The target is the nitrogen fixation protein NifX from Paenibacillus: MKIAFTSDDGLTVNAHFGQSLQFAIYKMTRSGAVELLEIRRIPTDSGQDEHGKIAARIAAVEDCALVFLMQIGASAAARVTRKKIMPVKVPGGSSIEGQLRRLQEMLRGTPPLWLAKIFNEEEALEEGEKQNGRAGR

The starting design is an 86-residue minibinder: NRREEAEVVYAALKAYMERDDEEDLREFLRDLLPVVKDERNRAVIEKFVAGEITKEEFAEHSERIFREIAEAVARRGPLSLLLANQ

Folding the sequences together gives this model.
């Protein structure tokens, strides 16, 4: 599962979704294993209106299941949800590590149905990739 | 913050309603059922999850239900309820 953090410092959730300069992208497995994959920077351009700013950020996180943020407008929240991305609002300054631990705790118990579905779909895709990758050996 | 959180949650819930995957909506509502205290709202959700009413019939109640859910989530603080409450 890919998780985006709206983080200008790479350590805390400290930015508004529509104004962030970057996202920290993590991968979490069903077992709770965690890896920082990359920092995705948003191009600093004179991107014009609020709609265009939101579109650029949705594109930057469109392969993520979750996006952690300090603040998001209702319109942007609706747009990411329509894309099957769950916005998670946390207090500004919340640590990324703390949020990852909370997700790990949920996975140790009985995860919610929506969370279990994310991993089930990911595992189905991985199984297809193994079959294809194995064929060329 | 207090009302802003509820507005964000409400907007996300409405957008979830607009998705074409009705079974996803049922699973999502089942996950949220523990925070719903109003008996009429609970009964409508339970009927929809069980397939006893249609999405169109559920939609007639959805604004009231999503307002309760959004307020309950906002009272508990950040959107941890959409993730951490499950």
């Amino acid at each position: 599962m890919k998780i985006a953090f709206t983080s200008d410092d790479g350590l805390t959730v400290n930015a508004h979704f529509g104004q962030s300069l970057q996202f920290a992208i993590y991968k979490m497995t069903r077992s709770g294993a965690v890896e920082l994959l990359e920092i995705r920077r948003i191009p600093t351009d004179s991107g014009q209106d609020e709609h265009g700013k939101i579109a650029a950020r949705i594109a930057a996180v469109e392969d993520c299941a979750l996006v952690f943020l300090m603040q998001i407008g209702a319109s942007a929240a609706a747009r990411v949800t329509r894309k099957k991305i769950m916005p998670v609002k946390v207090p500004g300054g919340s640590s990324i590590e703390g949020q990852l631990r909370r997700l790990q705790e949920m996975l140790r118990g009985t995860p919610p149905l929506w969370l279990a579905k994310i991993f089930n779909e990911e595992e189905a895709l991985e199984e297809g990739e193994k079959q294809n990758g194995r064929a060329g050996r | 913050n207090r009302r802003e959180e509820a507005e964000v949650v409400y907007a996300a819930l409405k957008a979830y309603m607009e998705r074409d995957d009705e079974e996803d909506l049922r699973e999502f509502l089942r996950d949220l059922l523990p925070v719903v205290k109003d008996e009429r709202n609970r009964a409508v959700i339970e009927k929809f999850v069980a397939g006893e009413i249609t999405k169109e019939e559920f939609a007639e109640h959805s604004e009231r239900i999503f307002r309760e859910i959004a307020e309950a989530v906002a009272r508990r603080g950040p959107l941890s309820l959409l993730l951490a409450n499950q």

The site on NifX includes a helical stretch from A74 to R82, a strand from M86 to K89, and a nonpolar patch around P112, L113 and W114, with K117 nearby. The binder meets it with helices 1 and 2 and a loop near its C-terminus. Every structure and outcome here is computed, with no assay behind it. Each variant is made from the current lead, initially the starting design, and compared with it.

## Methionine at 15

Problem: What follows from swapping A to M at position 15, in the binder's first helix?

Solution: Predicted binding is far weaker. The binder's A15 rests against target A78 and T81, whereas the methionine variant has no reliable placement on NifX. The helices probably approach so closely here that a methyl group fits and a long side chain does not.

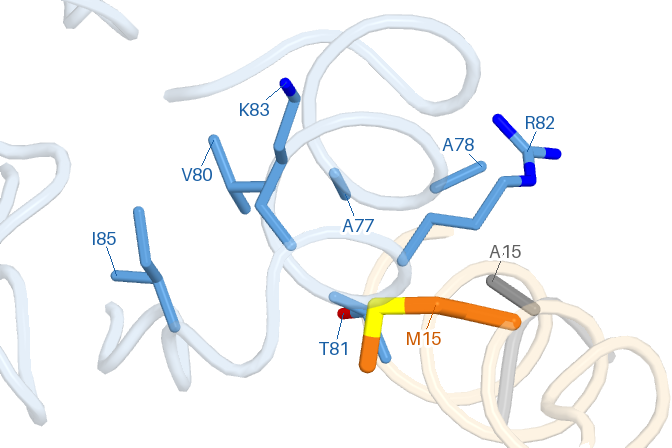
A to M at position 15, overlaid on the earlier pose, with the old side chain gray, the new one orange, and target residues including A78 and T81 blue. In every panel, a dashed line is a polar contact in that particular model; some don't hold up in repeat predictions, and the text doesn't count them.

## Valine at 83

Problem: Does L to V at position 83, in the binder's C-terminal loop, matter?

Solution: The swap is predicted to be harmless, and the lead stays. L83 lies against target F68, M106 and W114, while the shorter valine keeps no lasting contact. Those nonpolar contacts appear dispensable in this setting.

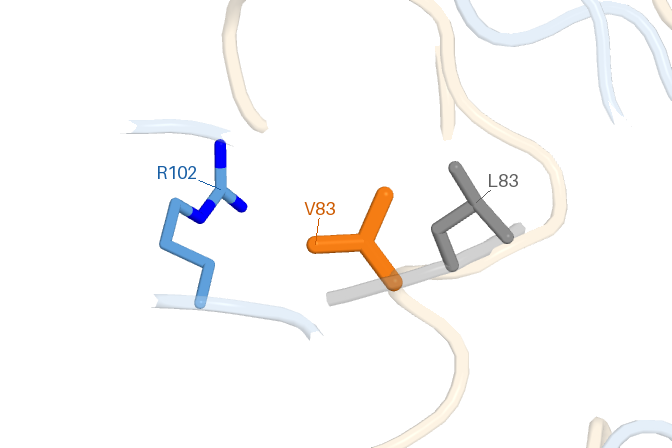
L to V at position 83, with the old binder overlaid on the new pose and target R102 drawn.

## Positions 16 and 82

Problem: How does the binder fare with Y to G at position 16, in helix 1, and L to W at position 82, in the C-terminal loop?

Solution: It is a far poorer predicted binder. In the lead, Y16 leans on target T81 and L82 grazes target M86 and W114; the variant cannot be placed with confidence. Glycine may loosen the helix, or tryptophan may crowd the loop, but the pair does not separate these effects.

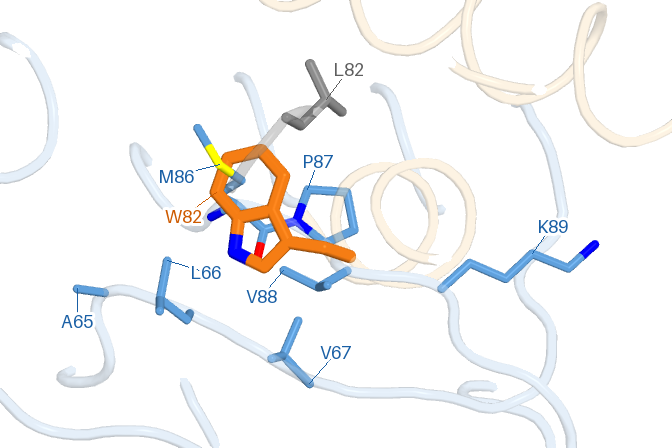
L to W at position 82, overlaid on the earlier pose, with target residues including M86 and V88.

## Tyrosine at 19

Problem: What about R to Y at position 19, in the loop after the binder's first helix?

Solution: This variant is predicted to bind far worse. R19 lies along target R82 and K84, close to the lysine's positive charge. Tyrosine removes that repulsion, yet no dependable complex emerges. Perhaps the turn needs a flexible, polar side chain, though the contacts leave the cause open.

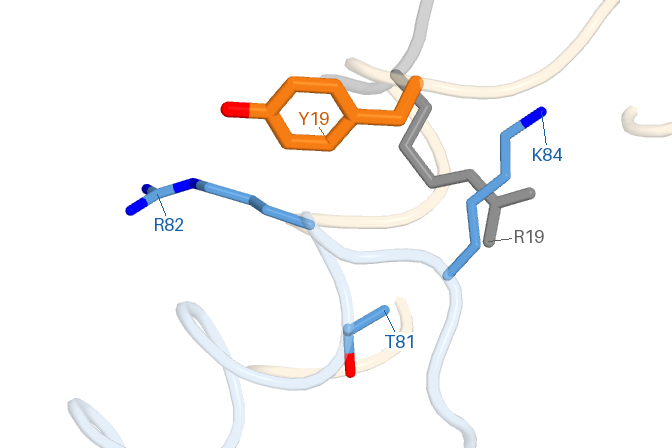
R to Y at position 19, beside target T81, R82 and K84.

## Positions 16 and 79

Problem: Suppose the binder takes Y to Q at position 16, in helix 1, and L to V at position 79, in the C-terminal loop. What happens?

Solution: The pair is predicted to be very harmful. Originally Y16 meets target T81, and L79 covers target V88 and K89, making a backbone hydrogen bond with K89. The variant's position is uncertain. Losing the ring or shortening the leucine could each cost packing, so neither alone takes the blame.

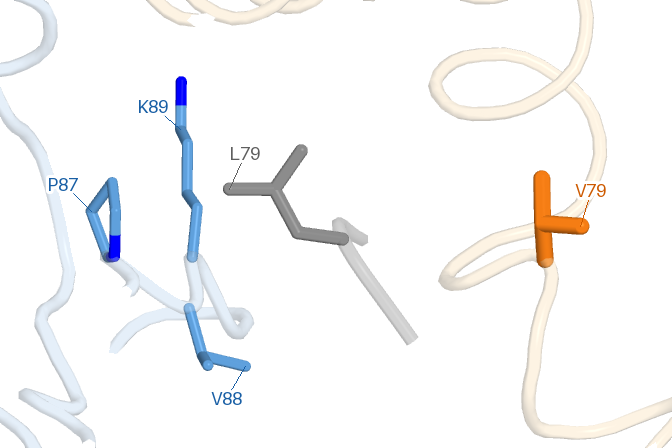
L to V at position 79, overlaid on the earlier pose, with target P87, V88 and K89.

## Aspartate at 7

Problem: Does E to D at position 7, in binder helix 1, change anything?

Solution: Predicted binding is about the same, and the swap is not kept. Either acid only brushes target A74, so its length probably matters little. Elsewhere, binder L82 settles against target W114 without evident benefit.

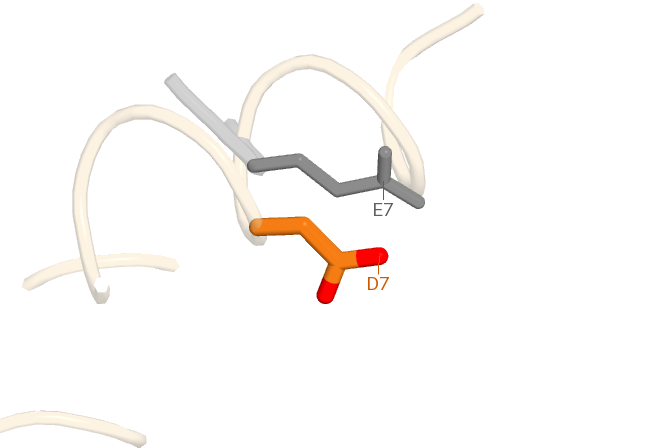
E to D at position 7, with no target residue near enough to draw.

## Positions 11 and 83

Problem: What comes of A to K at position 11, in binder helix 1, together with L to V at position 83 in the loop?

Solution: The result is much weaker predicted binding. The lead sets A11 against target A74 and L83 against target F68, M106 and W114, but the variant finds no convincing fit. Since valine alone is neutral, suspicion falls on lysine, a long, charged residue in what seems a tight nonpolar spot.

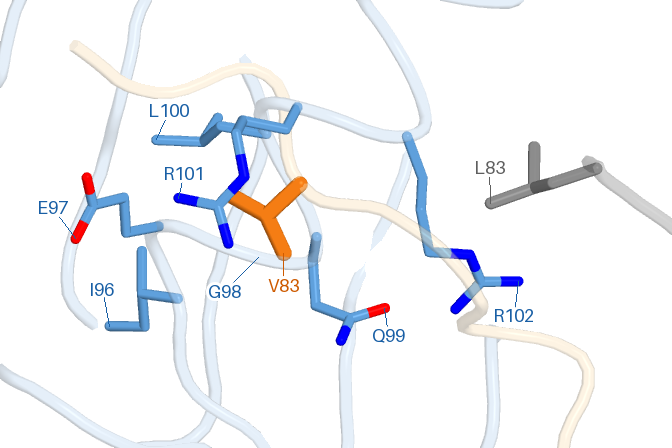
L to V at position 83, overlaid on the earlier pose, with target I96 through R102.

## Positions 1 and 4

Problem: How do N to Q at position 1, the binder's N-terminus, and E to N at position 4, in helix 1, perform together?

Solution: They are predicted to be harmful. A glancing contact with target Q71 disappears at position 4 and appears at position 1, which had no stable partner. So small a shift does not explain the loss.

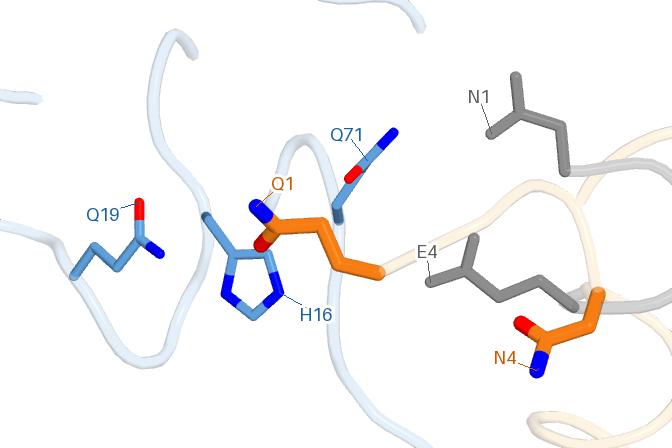
N to Q at position 1 and E to N at position 4, with the old binder overlaid on the new pose, near target H16, Q19 and Q71.

## Glycine at 12

Problem: What is the effect of A to G at position 12, in the middle of binder helix 1?

Solution: The variant is a much poorer predicted binder. A12 only skims target T81, yet with glycine the binder has no trustworthy placement. Glycine's flexibility may destabilize the helix, and the missing methyl group may leave a gap.

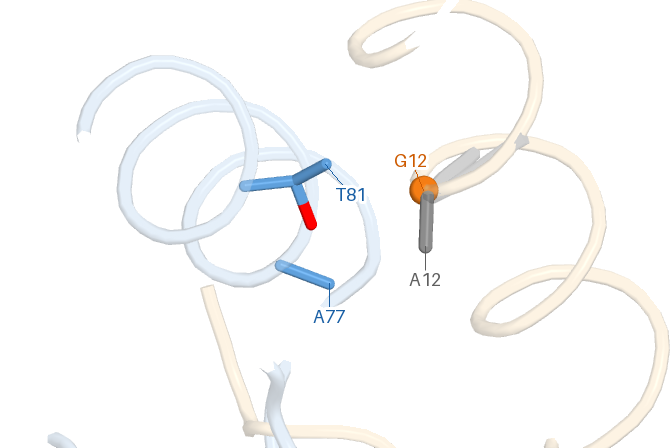
A to G at position 12, overlaid on the earlier pose, with target A77 and T81.

## Valine at 1

Problem: And N to V at position 1, at the binder's tip?

Solution: It is predicted to bind worse. N1 has no persistent target contact and the valine variant cannot be reliably positioned, so contacts offer no explanation. Asparagine often caps the start of a helix, a role that both valine and the earlier glutamine would fill less well.

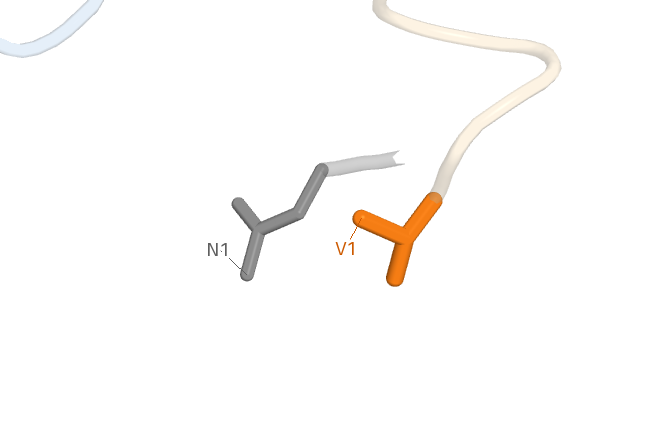
N to V at position 1, with no target residue within drawing range.

## Glutamate at 15

Problem: How does A to E at position 15, in binder helix 1, compare with the lead?

Solution: Predicted binding is far weaker. The close fit of A15 against target A78 and T81 gives way to an uncertain arrangement. Both nonpolar methionine and charged glutamate fare badly here, which points to size as the shared difficulty.

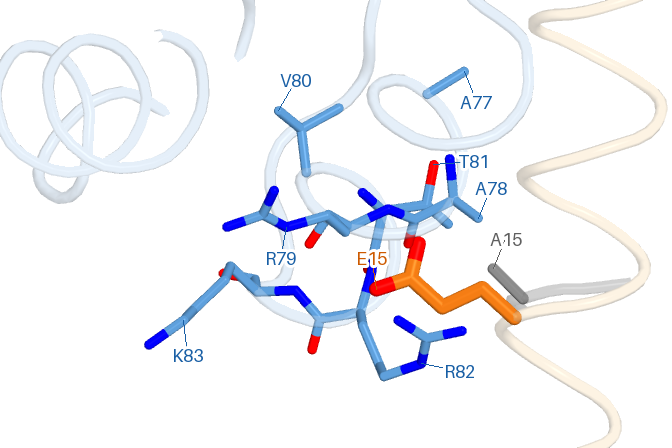
A to E at position 15, overlaid on the earlier pose, with target residues including A78, T81 and R82.

## Aspartate at 5

Problem: What does E to D at position 5, early in binder helix 1, do?

Solution: It is predicted to be helpful, and this variant becomes the current lead. E5 simply rests against target K89, while D5 keeps that contact and adds a salt bridge. The shorter acid seems to place its charge better. Binder L83 meanwhile loses contact with target W114.

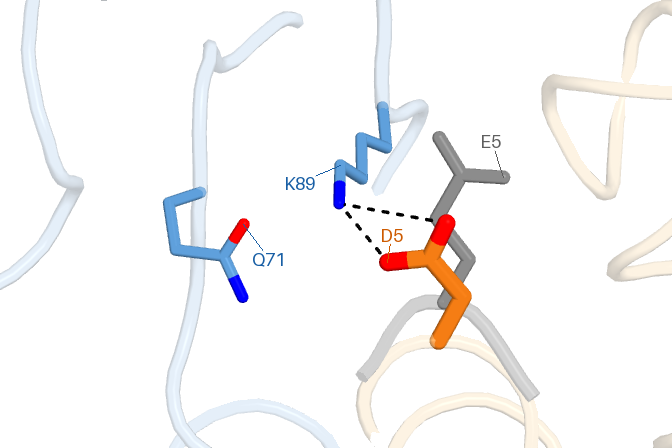
E to D at position 5, with target Q71 and K89.

## Tyrosine at 5

Problem: From this lead, where does D to Y at position 5 take the binder?

Solution: Toward weaker predicted binding, so D5 stays. Tyrosine still lies against target K89 but cannot form the salt bridge. As with glutamate, touching the lysine appears to be worth less than pairing with its charge.

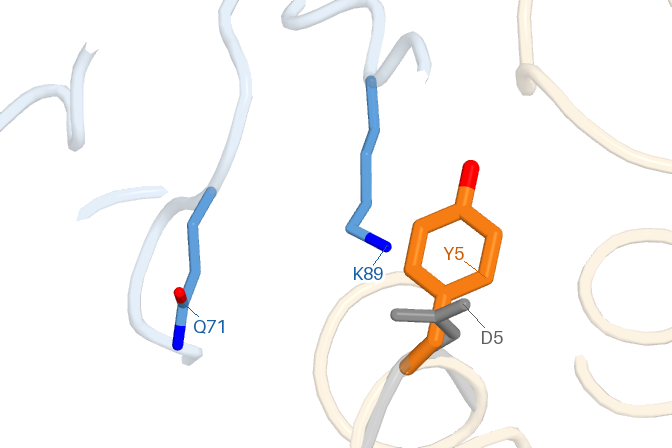
D to Y at position 5, with target Q71 and K89.

## Methionine at 84

Problem: Does A to M at position 84, in the binder's C-terminal loop, make a difference?

Solution: Predicted binding is essentially unchanged, and alanine remains. A84 has no regular partner, whereas methionine reaches target M106. A contact so near the chain's end may be too mobile to add much.

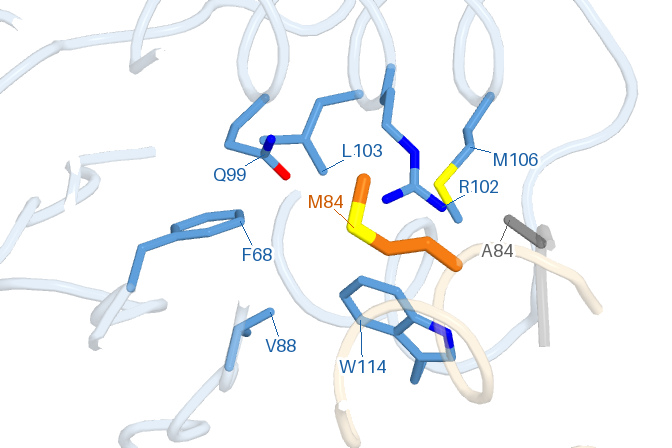
A to M at position 84, with the old binder overlaid on the new pose and target residues including F68, M106 and W114.

## Tyrosine at 81

Problem: In the same loop, what results from L to Y at position 81?

Solution: The swap is predicted to be harmless but is not carried forward. Binder L81 sits against target V88 in the current lead, and tyrosine holds no stable contact. This leucine apparently contributes little.

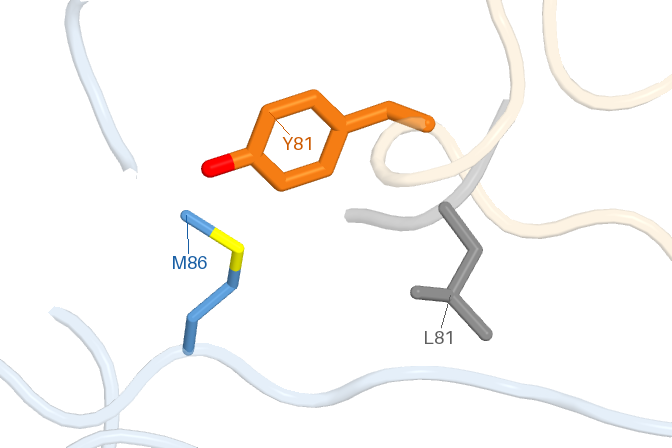
L to Y at position 81, with the old binder overlaid on the new pose and target M86 drawn.

## Positions 27 and 78

Problem: What if E to D at position 27, in binder helix 2, accompanies P to W at position 78, in the C-terminal loop?

Solution: This is a better predicted binder, and both swaps join D5 in the current lead. Either acid at 27 touches target L113 and forms a salt bridge with K117. P78 merely grazes target K89 and V90, while the broad tryptophan ring lies against V88 and K89. Binder L83 also gains contact with target M106. The added packing is a plausible cause, but neither swap is tested alone.

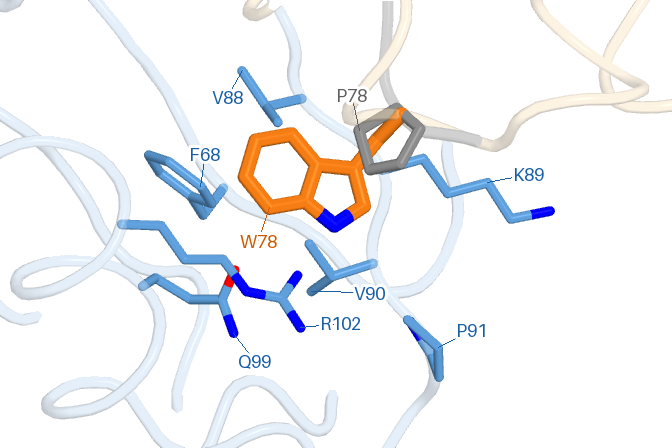
P to W at position 78, with target residues including V88, K89 and V90.

## Positions 3 and 31

Problem: How does the binder respond to R to E at position 3, in helix 1, plus D to A at position 31, in helix 2?

Solution: It is predicted to bind worse, and the lead stands. Position 3 has no lasting target contact in either form. D31 nestles against target P112, L113 and W114 and hydrogen bonds to the backbone of the latter two. Alanine loses all of this, and binder R30 leaves target L113. Those losses are the likelier cause, although the charge reversal at 3 may contribute.

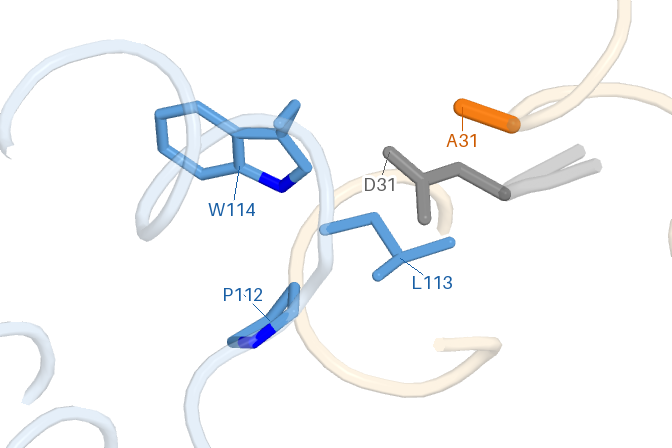
D to A at position 31, with target P112, L113 and W114.

## Isoleucine at 12

Problem: What happens with A to I at position 12, in binder helix 1?

Solution: Predicted binding is stronger, making this the current lead. Alanine only brushes target A77 and T81, whereas isoleucine fits against A77 and P87. Binder Y16 and F28 gain contact with target M86, and binder E18 with target R82, though D27 loses its salt bridge to target K117. Together with the glycine result, this suggests a space that rewards nonpolar bulk.

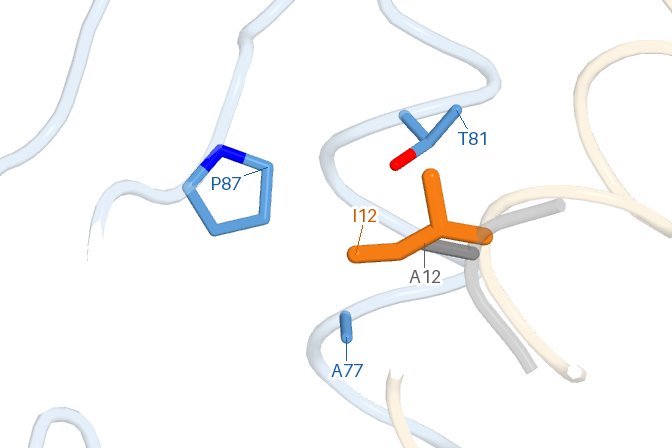
A to I at position 12, with target A77, T81 and P87.

## Positions 5 and 24

Problem: What is the outcome of D to T at position 5, in binder helix 1, with D to P at position 24, in helix 2?

Solution: The pair is predicted to be harmful and is dropped. D5 forms a salt bridge with target K89, which threonine scarcely reaches. D24 pairs with target K84 and K117, despite the nearby negative E121, while proline keeps no firm contact and may strain the helix. Elsewhere, binder Y16, E18 and D21 lose interactions with target M86, R82 and K117 respectively, while binder R19 gains contact with R82 and D27 pairs with K117. The lost salt bridges probably matter, but each swap's share is unknown.

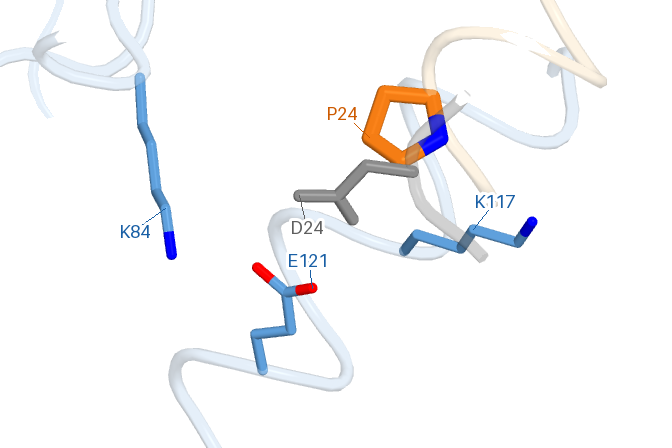
D to P at position 24, with target K84, K117 and E121.

## What NifX asks of a binder

The best design overall is: NRREDAEVVYAILKAYMERDDEEDLRDFLRDLLPVVKDERNRAVIEKFVAGEITKEEFAEHSERIFREIAEAVARRGWLSLLLANQ

It carries E to D at position 5, A to I at position 12, E to D at position 27 and P to W at position 78. It is predicted to bind far better than the start, with a confidently modelled interface.

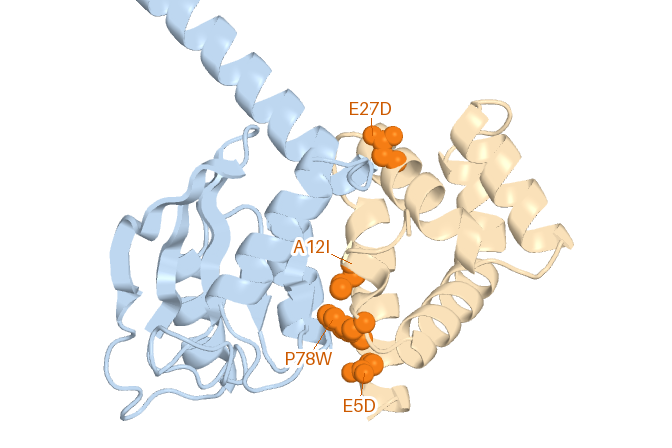
The whole final complex, with the target pale blue, the binder pale orange, and side chains that differ from the start as orange spheres.

Along binder helix 1, the predictions favor side chains matched to the available space: alanine at 15 against target A78 and T81, probably alanine at 11 against A74, and the larger isoleucine at 12 against A77 and P87.

Around that core they favor well-placed acids. Binder D5 pairs with target K89, D24 with target K84 and K117, and D31 hydrogen bonds to the target backbone at L113 and W114. Binder Y16, W78, L79 and L82 supply aromatic and nonpolar packing along the target strand. Apart from D5, the evidence for these residues comes from paired swaps.

The swaps tried singly at binder positions 7, 81, 83 and 84 change little. The predictions favor keeping N1 and R19, and avoiding long side chains at 15 and probably 11, glycine within helix 1, and neutral replacements for the acids at 5, 24 and 31.